Client: The target is a TonB C-terminal domain-containing protein from Flavobacteriaceae.

Target sequence: MLRLLPFLFLFNSFSLLAQLEIVPFSQMDNPPAFQGCVSDTKEISTACTQEAIDAFARNKFNTGLFKGLNLNEKRVRLYAQFTIDTAGSIKDIVVRTAHPQLEKEIKRVLKLAPRFRPGTHEGKPSAAKYTLPLVFTLG

Starting minibinder: QKTFDLGGYLVILSKDEEGERDIFVFKDDKYVFLEEFIKKIEKNPELLEKFYKRFNITPEELKEIIEFAKEFDKLYQ

Folding the sequences together gives this model.
Amino acid sequence: MLRLLPFLFLFNSFSLLAQLEIVPFSQMDNPPAFQGCVSDTKEISTACTQEAIDAFARNKFNTGLFKGLNLNEKRVRLYAQFTIDTAGSIKDIVVRTAHPQLEKEIKRVLKLAPRFRPGTHEGKPSAAKYTLPLVFTLG
Amino acid sequence: QKTFDLGGYLVILSKDEEGERDIFVFKDDKYVFLEEFIKKIEKNPELLEKFYKRFNITPEELKEIIEFAKEFDKLYQ
Repeated sequence: MLRLLPFLFLFNSFSLLAQLEIVPFSQMDNPPAFQGCVSDTKEISTACTQEAIDAFARNKFNTGLFKGLNLNEKRVRLYAQFTIDTAGSIKDIVVRTAHPQLEKEIKRVLKLAPRFRPGTHEGKPSAAKYTLPLVFTLG
Repeated sequence: QKTFDLGGYLVILSKDEEGERDIFVFKDDKYVFLEEFIKKIEKNPELLEKFYKRFNITPEELKEIIEFAKEFDKLYQ
């Protein structure tokens, strides 16, 4: 009994040190910056990055999929959530949509994203959680 | 895309290619139904005023966005 308590205490301390901190993009001290959006001004870098992610996703998205889906909808909304890791790479993509083909396509597109300048929070390298809503008009 | 923290919620204004607007709401990274969020802030005049000023949106447009979001919500339930 007594010999197991020191291991459990050490394990708990080690787990805290090894834990990857993921911070919401909107709450980070220095959020990741998309290629070409690096700036000394956080507000400029952030606005540029948010617009750049949206533009990248829209420009790479194969809108020809809408024709093949034969949707009755005039507009389609979806969102993706993903992590921008401490190396600046997109990971852990989750997509909410009724259409598996759109989920597959947005995951494909996001995997093509160039490497971000990584984010920091409270002086430490930190992964960022990003939420990307998308809405399309079909005609 | 415009993002705003309001009353502990993350509120995101999105546009399509034709300029038509949509609103997404999240709390603690979890999707929140827009109609439920609006009903909540309608009980708090300060939050409601901040919402309308921040997004420069009419009640008519908001009603349309709420109906659009409700159809989305049905597809995922």

Consultant: Every structure and binding effect here is computed, not measured.

Client: What does Asp16Asn + Glu17Ala + Asp22Gln + Tyr76Leu do to the binder?

Consultant: Computed binding goes down sharply. Acids in the binder's second strand, adjoining loop and third strand lose their salt bridges to target Arg75, Arg58 and Arg77, respectively. In the third helix, Leu76 cannot make tyrosine's hydrogen bonds to the backbone of target Thr97 and Ala98. Shedding so much polar pairing at once probably hurts.

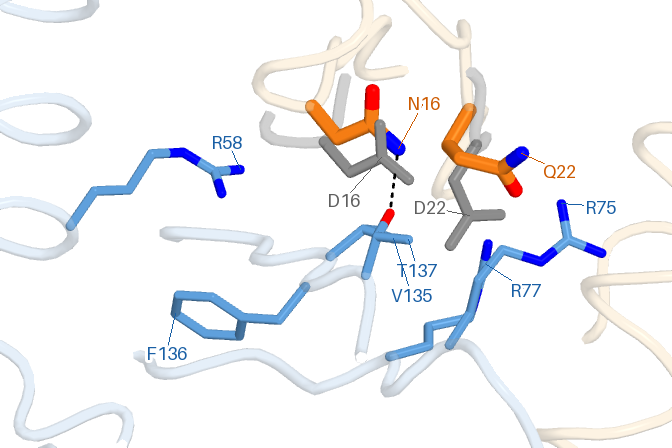
Asp16Asn and Asp22Gln near target Arg75, Arg77 and Thr137, with old side chains gray, new ones orange and target residues blue. Each close-up shows one of several predicted models, with close polar atoms joined by dashes; some don't hold up in repeat predictions, and the text doesn't count them.

Client: What about Leu10Ser + Ser14Trp + Glu17Gln + Phe26Trp?

Consultant: It ranks far worse. Binder Trp14 gains packing against target Arg58 and Val135, but uncharged Gln17 loses the Arg58 salt bridge. In the third strand, Trp26 keeps target Thr131 and loses Tyr79. Binder position 10 hardly meets the target either way.

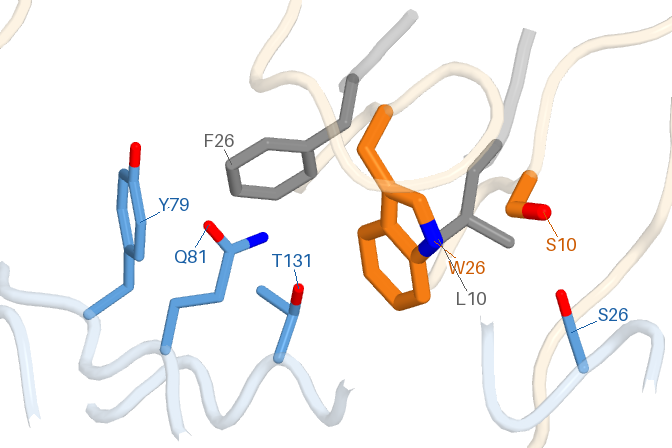
Phe26Trp and Leu10Ser beside target Ser26, Tyr79 and Thr131.

Client: And Ala69Gly + Phe72Leu, both in the third helix?

Consultant: The pair scores below the parent sequence. Binder Phe72 lies across target Arg77, Leu78 and Tyr79, while the smaller leucine reaches only Arg77. Binder position 69 only grazes the target, though glycine might loosen the helix.

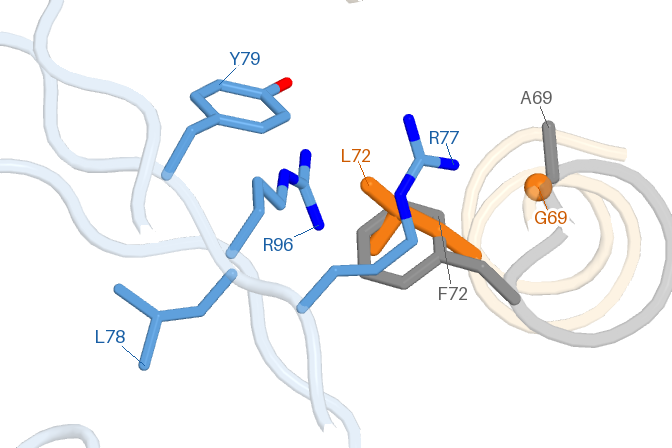
Phe72Leu and Ala69Gly with target Arg77, Leu78 and Tyr79.

Client: How does Glu20Asp + Arg21Pro + Phe24Tyr + Phe72Leu fare?

Consultant: It is far less likely to bind, by the model. No reliable complex emerges, so the new contacts are unknown. In the parent sequence, binder residues 20 and 21 hydrogen-bond to target Arg75 through their backbone. Proline lacks an amide hydrogen and could disrupt that strand.

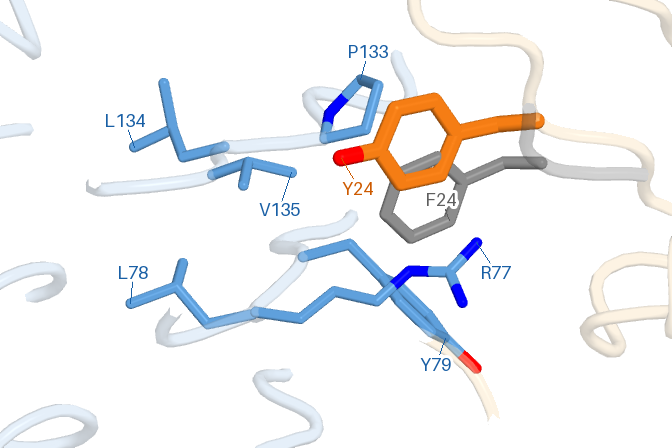
Phe24Tyr among target Arg77, Leu78, Tyr79 and Pro133.

Client: What comes of Thr3Ser + Glu17Asp + Glu20Asn + Phe68Arg?

Consultant: It ranks about the same, and the parent sequence stays. The shorter Asp17 loses its salt bridge to target Arg58, and helical Arg68 puts a positive charge beside target Arg75. New links may compensate: binder Ser3 hydrogen-bonds to target Gln50, Asp29 pairs with target Lys129, and Asp22 switches from target Arg77 to Arg75.

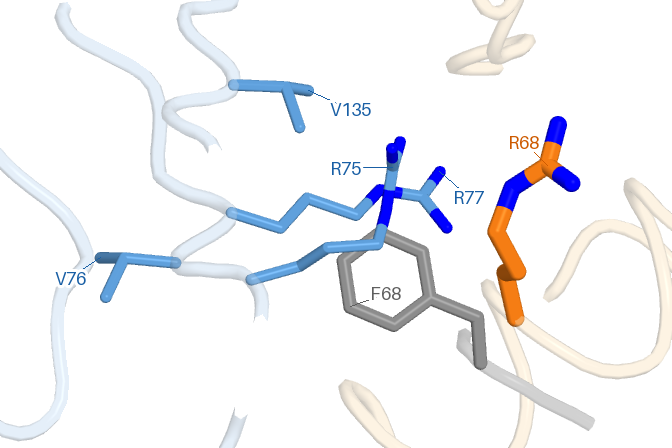
Phe68Arg near target Arg75, Arg77 and Val135.

Client: And Ile23Glu + Phe24Gln, in the third strand?

Consultant: Computed binding drops steeply, and the model cannot place the binder with confidence. Binder Phe24 normally rests on target Arg77, Leu78, Tyr79 and Pro133, while Ile23 bonds to Arg77 through its backbone. Polar replacements probably suit this largely nonpolar patch poorly and may also unsettle the binder's fold.

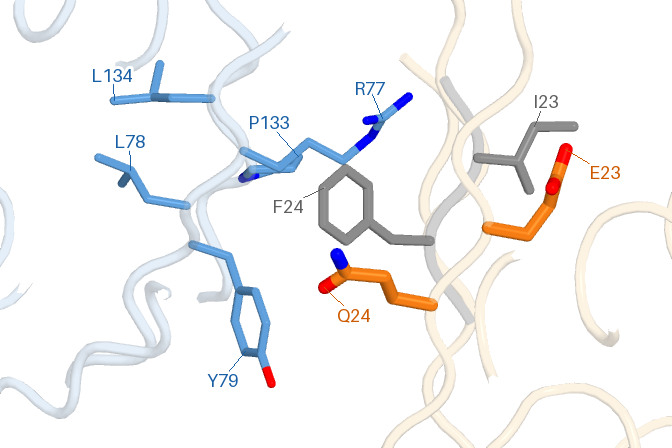
Phe24Gln and Ile23Glu with target Arg77, Tyr79 and Pro133.

Client: What happens with Ser14Val + Glu18Asp?

Consultant: Computed binding goes up, and this becomes the parent sequence. In the second strand, Val14 packs against target Pro133, which serine only brushed. Loop residue Asp18 draws back from target Thr137. A small, strand-favoring hydrophobe against proline is a plausible explanation, though neither substitution appears alone.

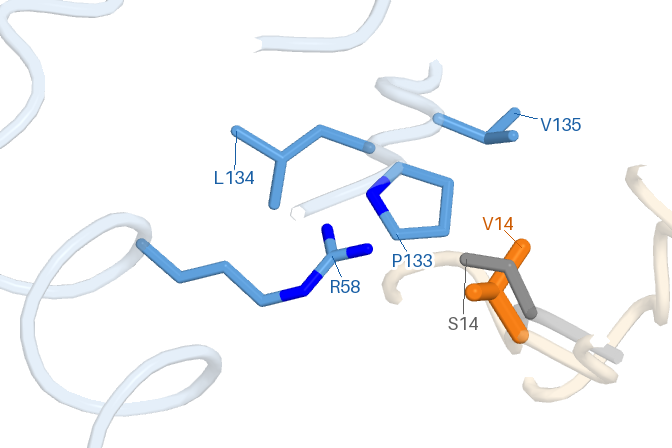
Ser14Val beside target Pro133, Leu134 and Val135.

Client: From there, what about Glu17Gln + Ile23Leu + Phe24Tyr + Asp73Val?

Consultant: That ranks worse than the new parent sequence. Binder Tyr24 keeps most of the ring's packing and adds hydrogen bonds to the backbone of target Leu78 and Leu134, while Leu23 retains its backbone bond. However, Gln17 loses target Arg58 and Thr137, and helical Val73 has no lasting contact. The added bonds apparently do not offset the other changes.

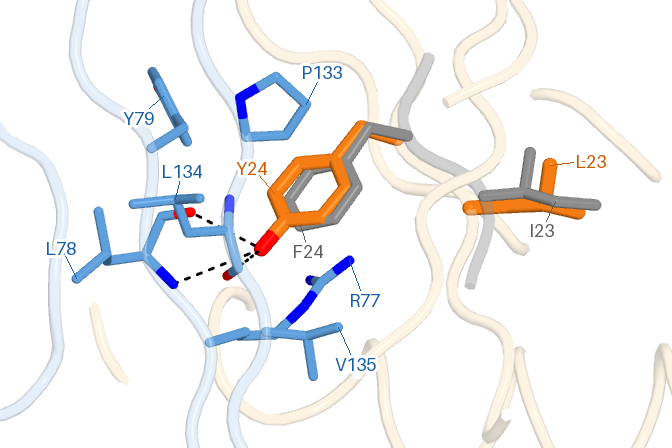
Phe24Tyr and Ile23Leu near target Arg77, Leu78 and Leu134.

Client: How about Thr3Tyr + Asp22Phe?

Consultant: Computed binding holds about level, so neither is kept. Tyr3, in the first strand, reaches target Gln50 and Tyr130 and hydrogen-bonds to Tyr130 and the Thr131 backbone. Binder Phe22 trades the salt bridge with target Arg77 for packing on Arg75, and Ile23 loses its backbone bond. Gains and losses may cancel.

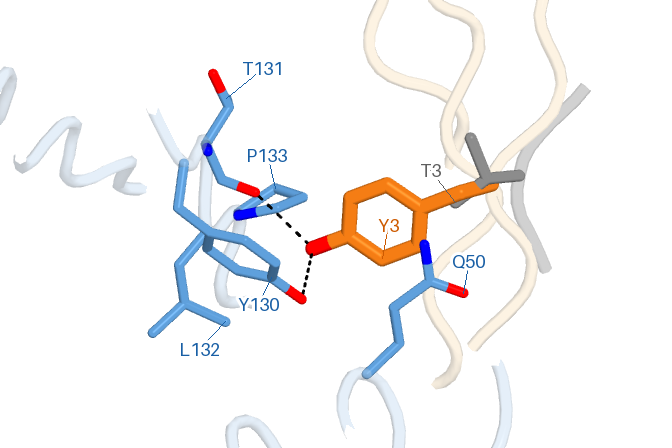
Thr3Tyr with target Gln50, Tyr130 and Thr131.

Client: And Glu17Leu + Asp18Val + Asp22Phe + Asp73Phe?

Consultant: The variant scores far below the parent sequence, with no dependable binding arrangement. Hydrophobes replace binder acids, including those paired with target Arg58 and Arg77. Removing that much negative charge opposite an arginine-rich surface is a likely cause.

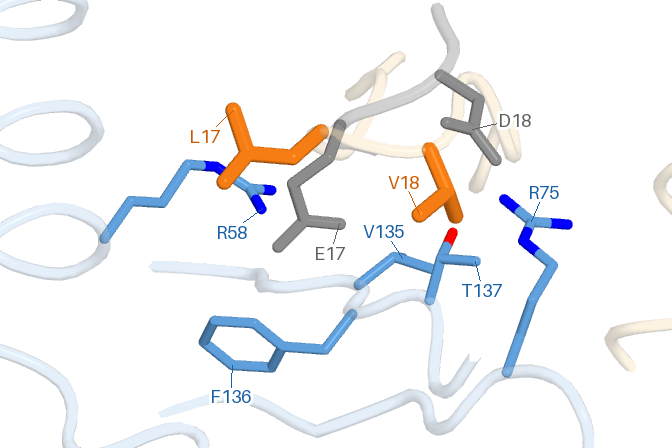
Glu17Leu and Asp18Val, laid onto the parent sequence's pose, near target Arg58 and Thr137.

Client: What does Glu17Asp + Asp18Lys do in that loop?

Consultant: The ranking is essentially unchanged, and the parent sequence remains. Asp17 falls short of a salt bridge with target Arg58, but Lys18 hydrogen-bonds to the backbone of target Thr137 and Gly139. Binder Asp22 takes over target Arg75 from Asp16. The Arg58 bridge thus seems dispensable when other contacts step in.

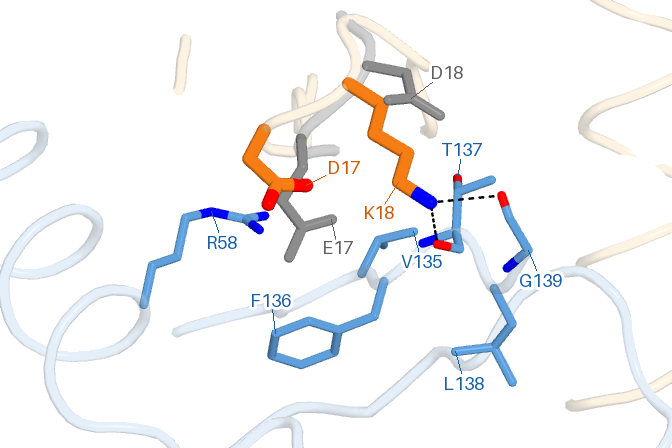
Asp18Lys and Glu17Asp beside target Arg58, Thr137 and Gly139.

Client: What of Gln1Met + Asp5Glu + Glu20Lys + Leu75Ile?

Consultant: This one is more likely to bind, by the model, and becomes the parent sequence. In the third helix, Ile75 adds target Arg96 to its packing on Thr97 and Ala98. Binder Lys20 gives up a salt bridge with target Arg75 but packs against it and bonds through its backbone, despite the like charge. Binder Met1 loses a hydrogen bond to target Glu51, and Glu5 merely skims the target. These mixed contacts do not clearly explain the gain.

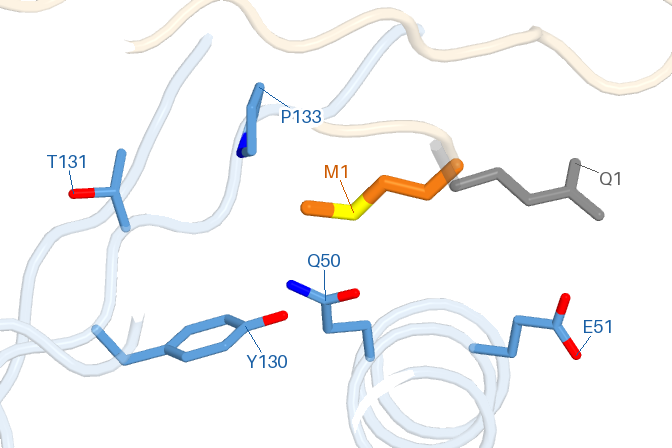
Gln1Met near target Gln50, Glu51 and Tyr130.

Client: On that background, how does Ile12Phe + Asp18Pro + Phe26Ala + Asp29Met do?

Consultant: It ranks much worse. Binder Ala26 is too small to cover target Tyr79 and Thr131, and Glu17, next to the new proline, loses target Arg58 and Thr137. Those losses probably outweigh fresh packing by strand residue Phe12 on target Thr131 and loop residue Met29 on target Pro24 and Lys129.

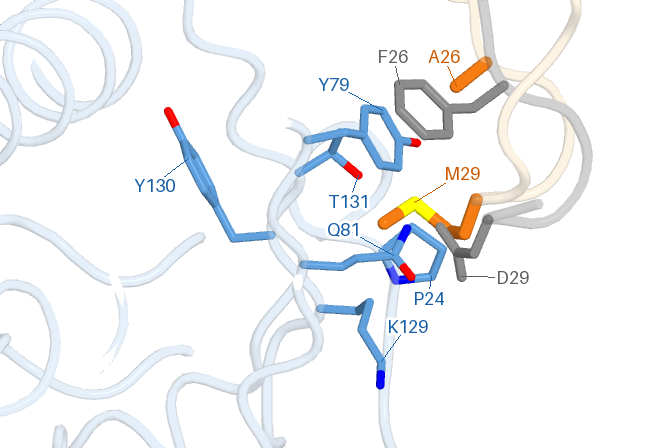
Asp29Met and Phe26Ala with target Pro24, Tyr79 and Lys129.

Client: And Ile12Leu + Phe68Glu + Phe72Tyr + Ile75Leu?

Consultant: Computed binding goes down. Binder Leu12 still meets target Pro133, but the helix shifts its contacts. Glu68 forms no salt bridge and loses packing on target Arg77 and Val135. Tyr72 leaves target Leu78, Tyr79 and Arg96 for Glu73 and Arg75, and Leu75 keeps only target Ala98. Thinner helix packing may be responsible.

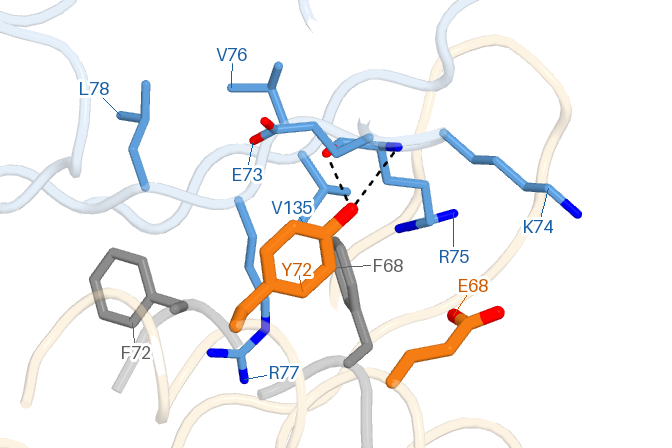
Phe72Tyr and Phe68Glu near target Glu73, Arg75 and Arg77.

Client: What about Asp16Glu + Glu17Ser + Lys20Arg + Phe72Glu?

Consultant: It scores below the parent sequence. Binder Glu16 keeps the salt bridge with target Arg75 but not the Thr137 hydrogen bond. Ser17 loses target Arg58, and Arg20 loses its backbone bond to target Arg75. Glu72 gives up most of the ring's packing and sits near target Glu73, where repulsion could add to the cost.

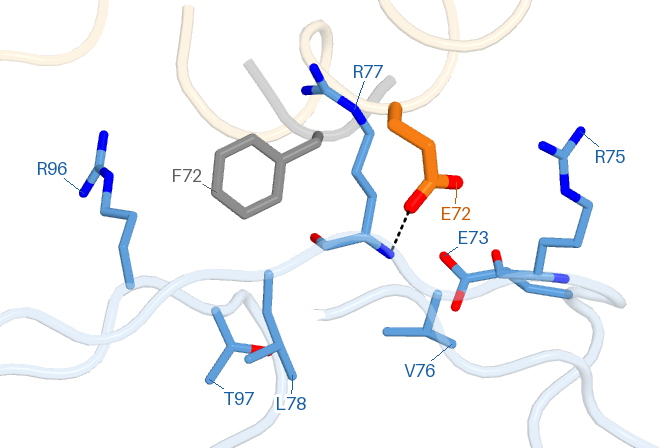
Phe72Glu among target Glu73, Arg77 and Leu78.

Client: How does Met1Leu + Phe68Tyr compare?

Consultant: By the model, it is less likely to bind. Binder Leu1 picks up target Glu51 and Asp54, but Tyr68 keeps only target Arg75, losing Arg77 and Val135. Binder Asp16 also loses its salt bridge. The added hydroxyl may fit this spot poorly, although its effect is not isolated.

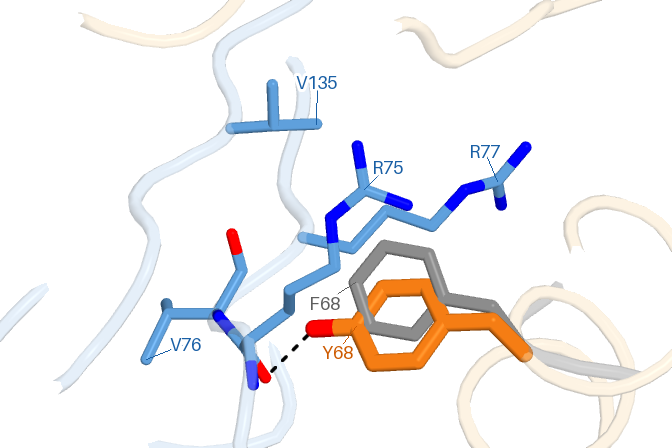
Phe68Tyr beside target Arg75, Arg77 and Val135.

Client: And Glu5Tyr + Leu10Ile + Lys15Pro + Glu17Asp?

Consultant: Computed binding falls a long way. Binder Tyr5 packs on target Ser26, which Ile10 only brushes. In the second strand, Pro15 loses the backbone hydrogen bond to target Arg58, and Asp17 loses the salt bridge to it. Since Asp17 is tolerated in earlier rounds, the proline, or losing both links together, is the likelier cause.

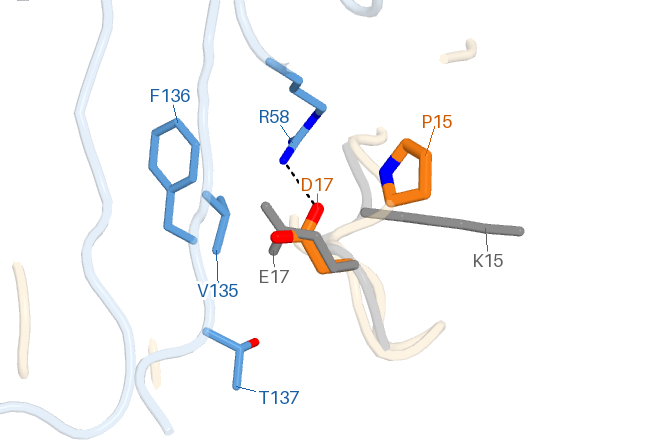
Glu17Asp and Lys15Pro near target Arg58 and Thr137.

Client: What does Leu10Asn + Ile12Leu + Tyr31Ile + Phe68Leu give?

Consultant: It ranks far worse. Binder loop residue Ile31 still touches target Tyr79 but lacks the hydroxyl to bond with Arg77. Leu68 retains only target Arg75, and binder Phe24 and Phe72 both slip off target Leu78, suggesting a loosened aromatic cluster. Asn10 and Leu12 show little change in contact.

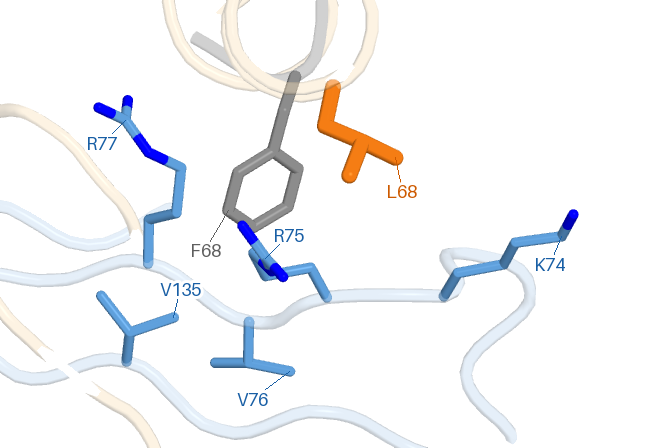
Phe68Leu with target Arg75, Arg77 and Val135.

Client: Which design comes out best overall?

Consultant: The one carrying Gln1Met + Asp5Glu + Ser14Val + Glu18Asp + Glu20Lys + Leu75Ile. It ranks better than the start, with a confidently predicted interface.

Final sequence: MKTFELGGYLVILVKDEDGKRDIFVFKDDKYVFLEEFIKKIEKNPELLEKFYKRFNITPEELKEIIEFAKEFDKIYQ

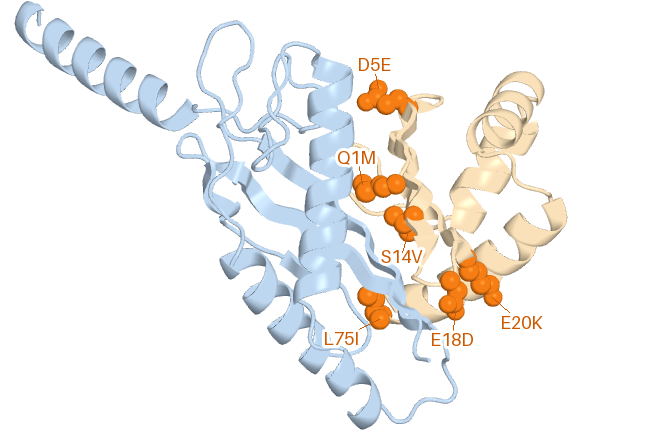
The final complex, with the target pale blue, the binder pale orange and side chains that differ from the start as orange spheres.

Client: So what does this target want from a binder?

Consultant: The predictions favor a strand at binder positions 20 to 23 that bonds through its backbone to target Arg75 and Arg77, with aromatic rings around it. Binder Phe24, Phe26, Tyr31 and Phe72 cover target Tyr79 and its surroundings, and every variant replacing one ranks worse. Phe68 and Tyr76 extend that surface. Branched hydrophobes appear to suit position 14, against target Pro133, and position 75, against target Arg96 to Ala98.

Acids at binder positions 16, 17 and 22 complement target Arg75, Arg58 and Arg77, though individual bridges can be traded for other contacts. The predictions disfavor removing several of those acids together, putting proline at 15 or 21, and shrinking the central rings or making them polar. Because the substitutions come in groups, each preference for a single position remains an inference.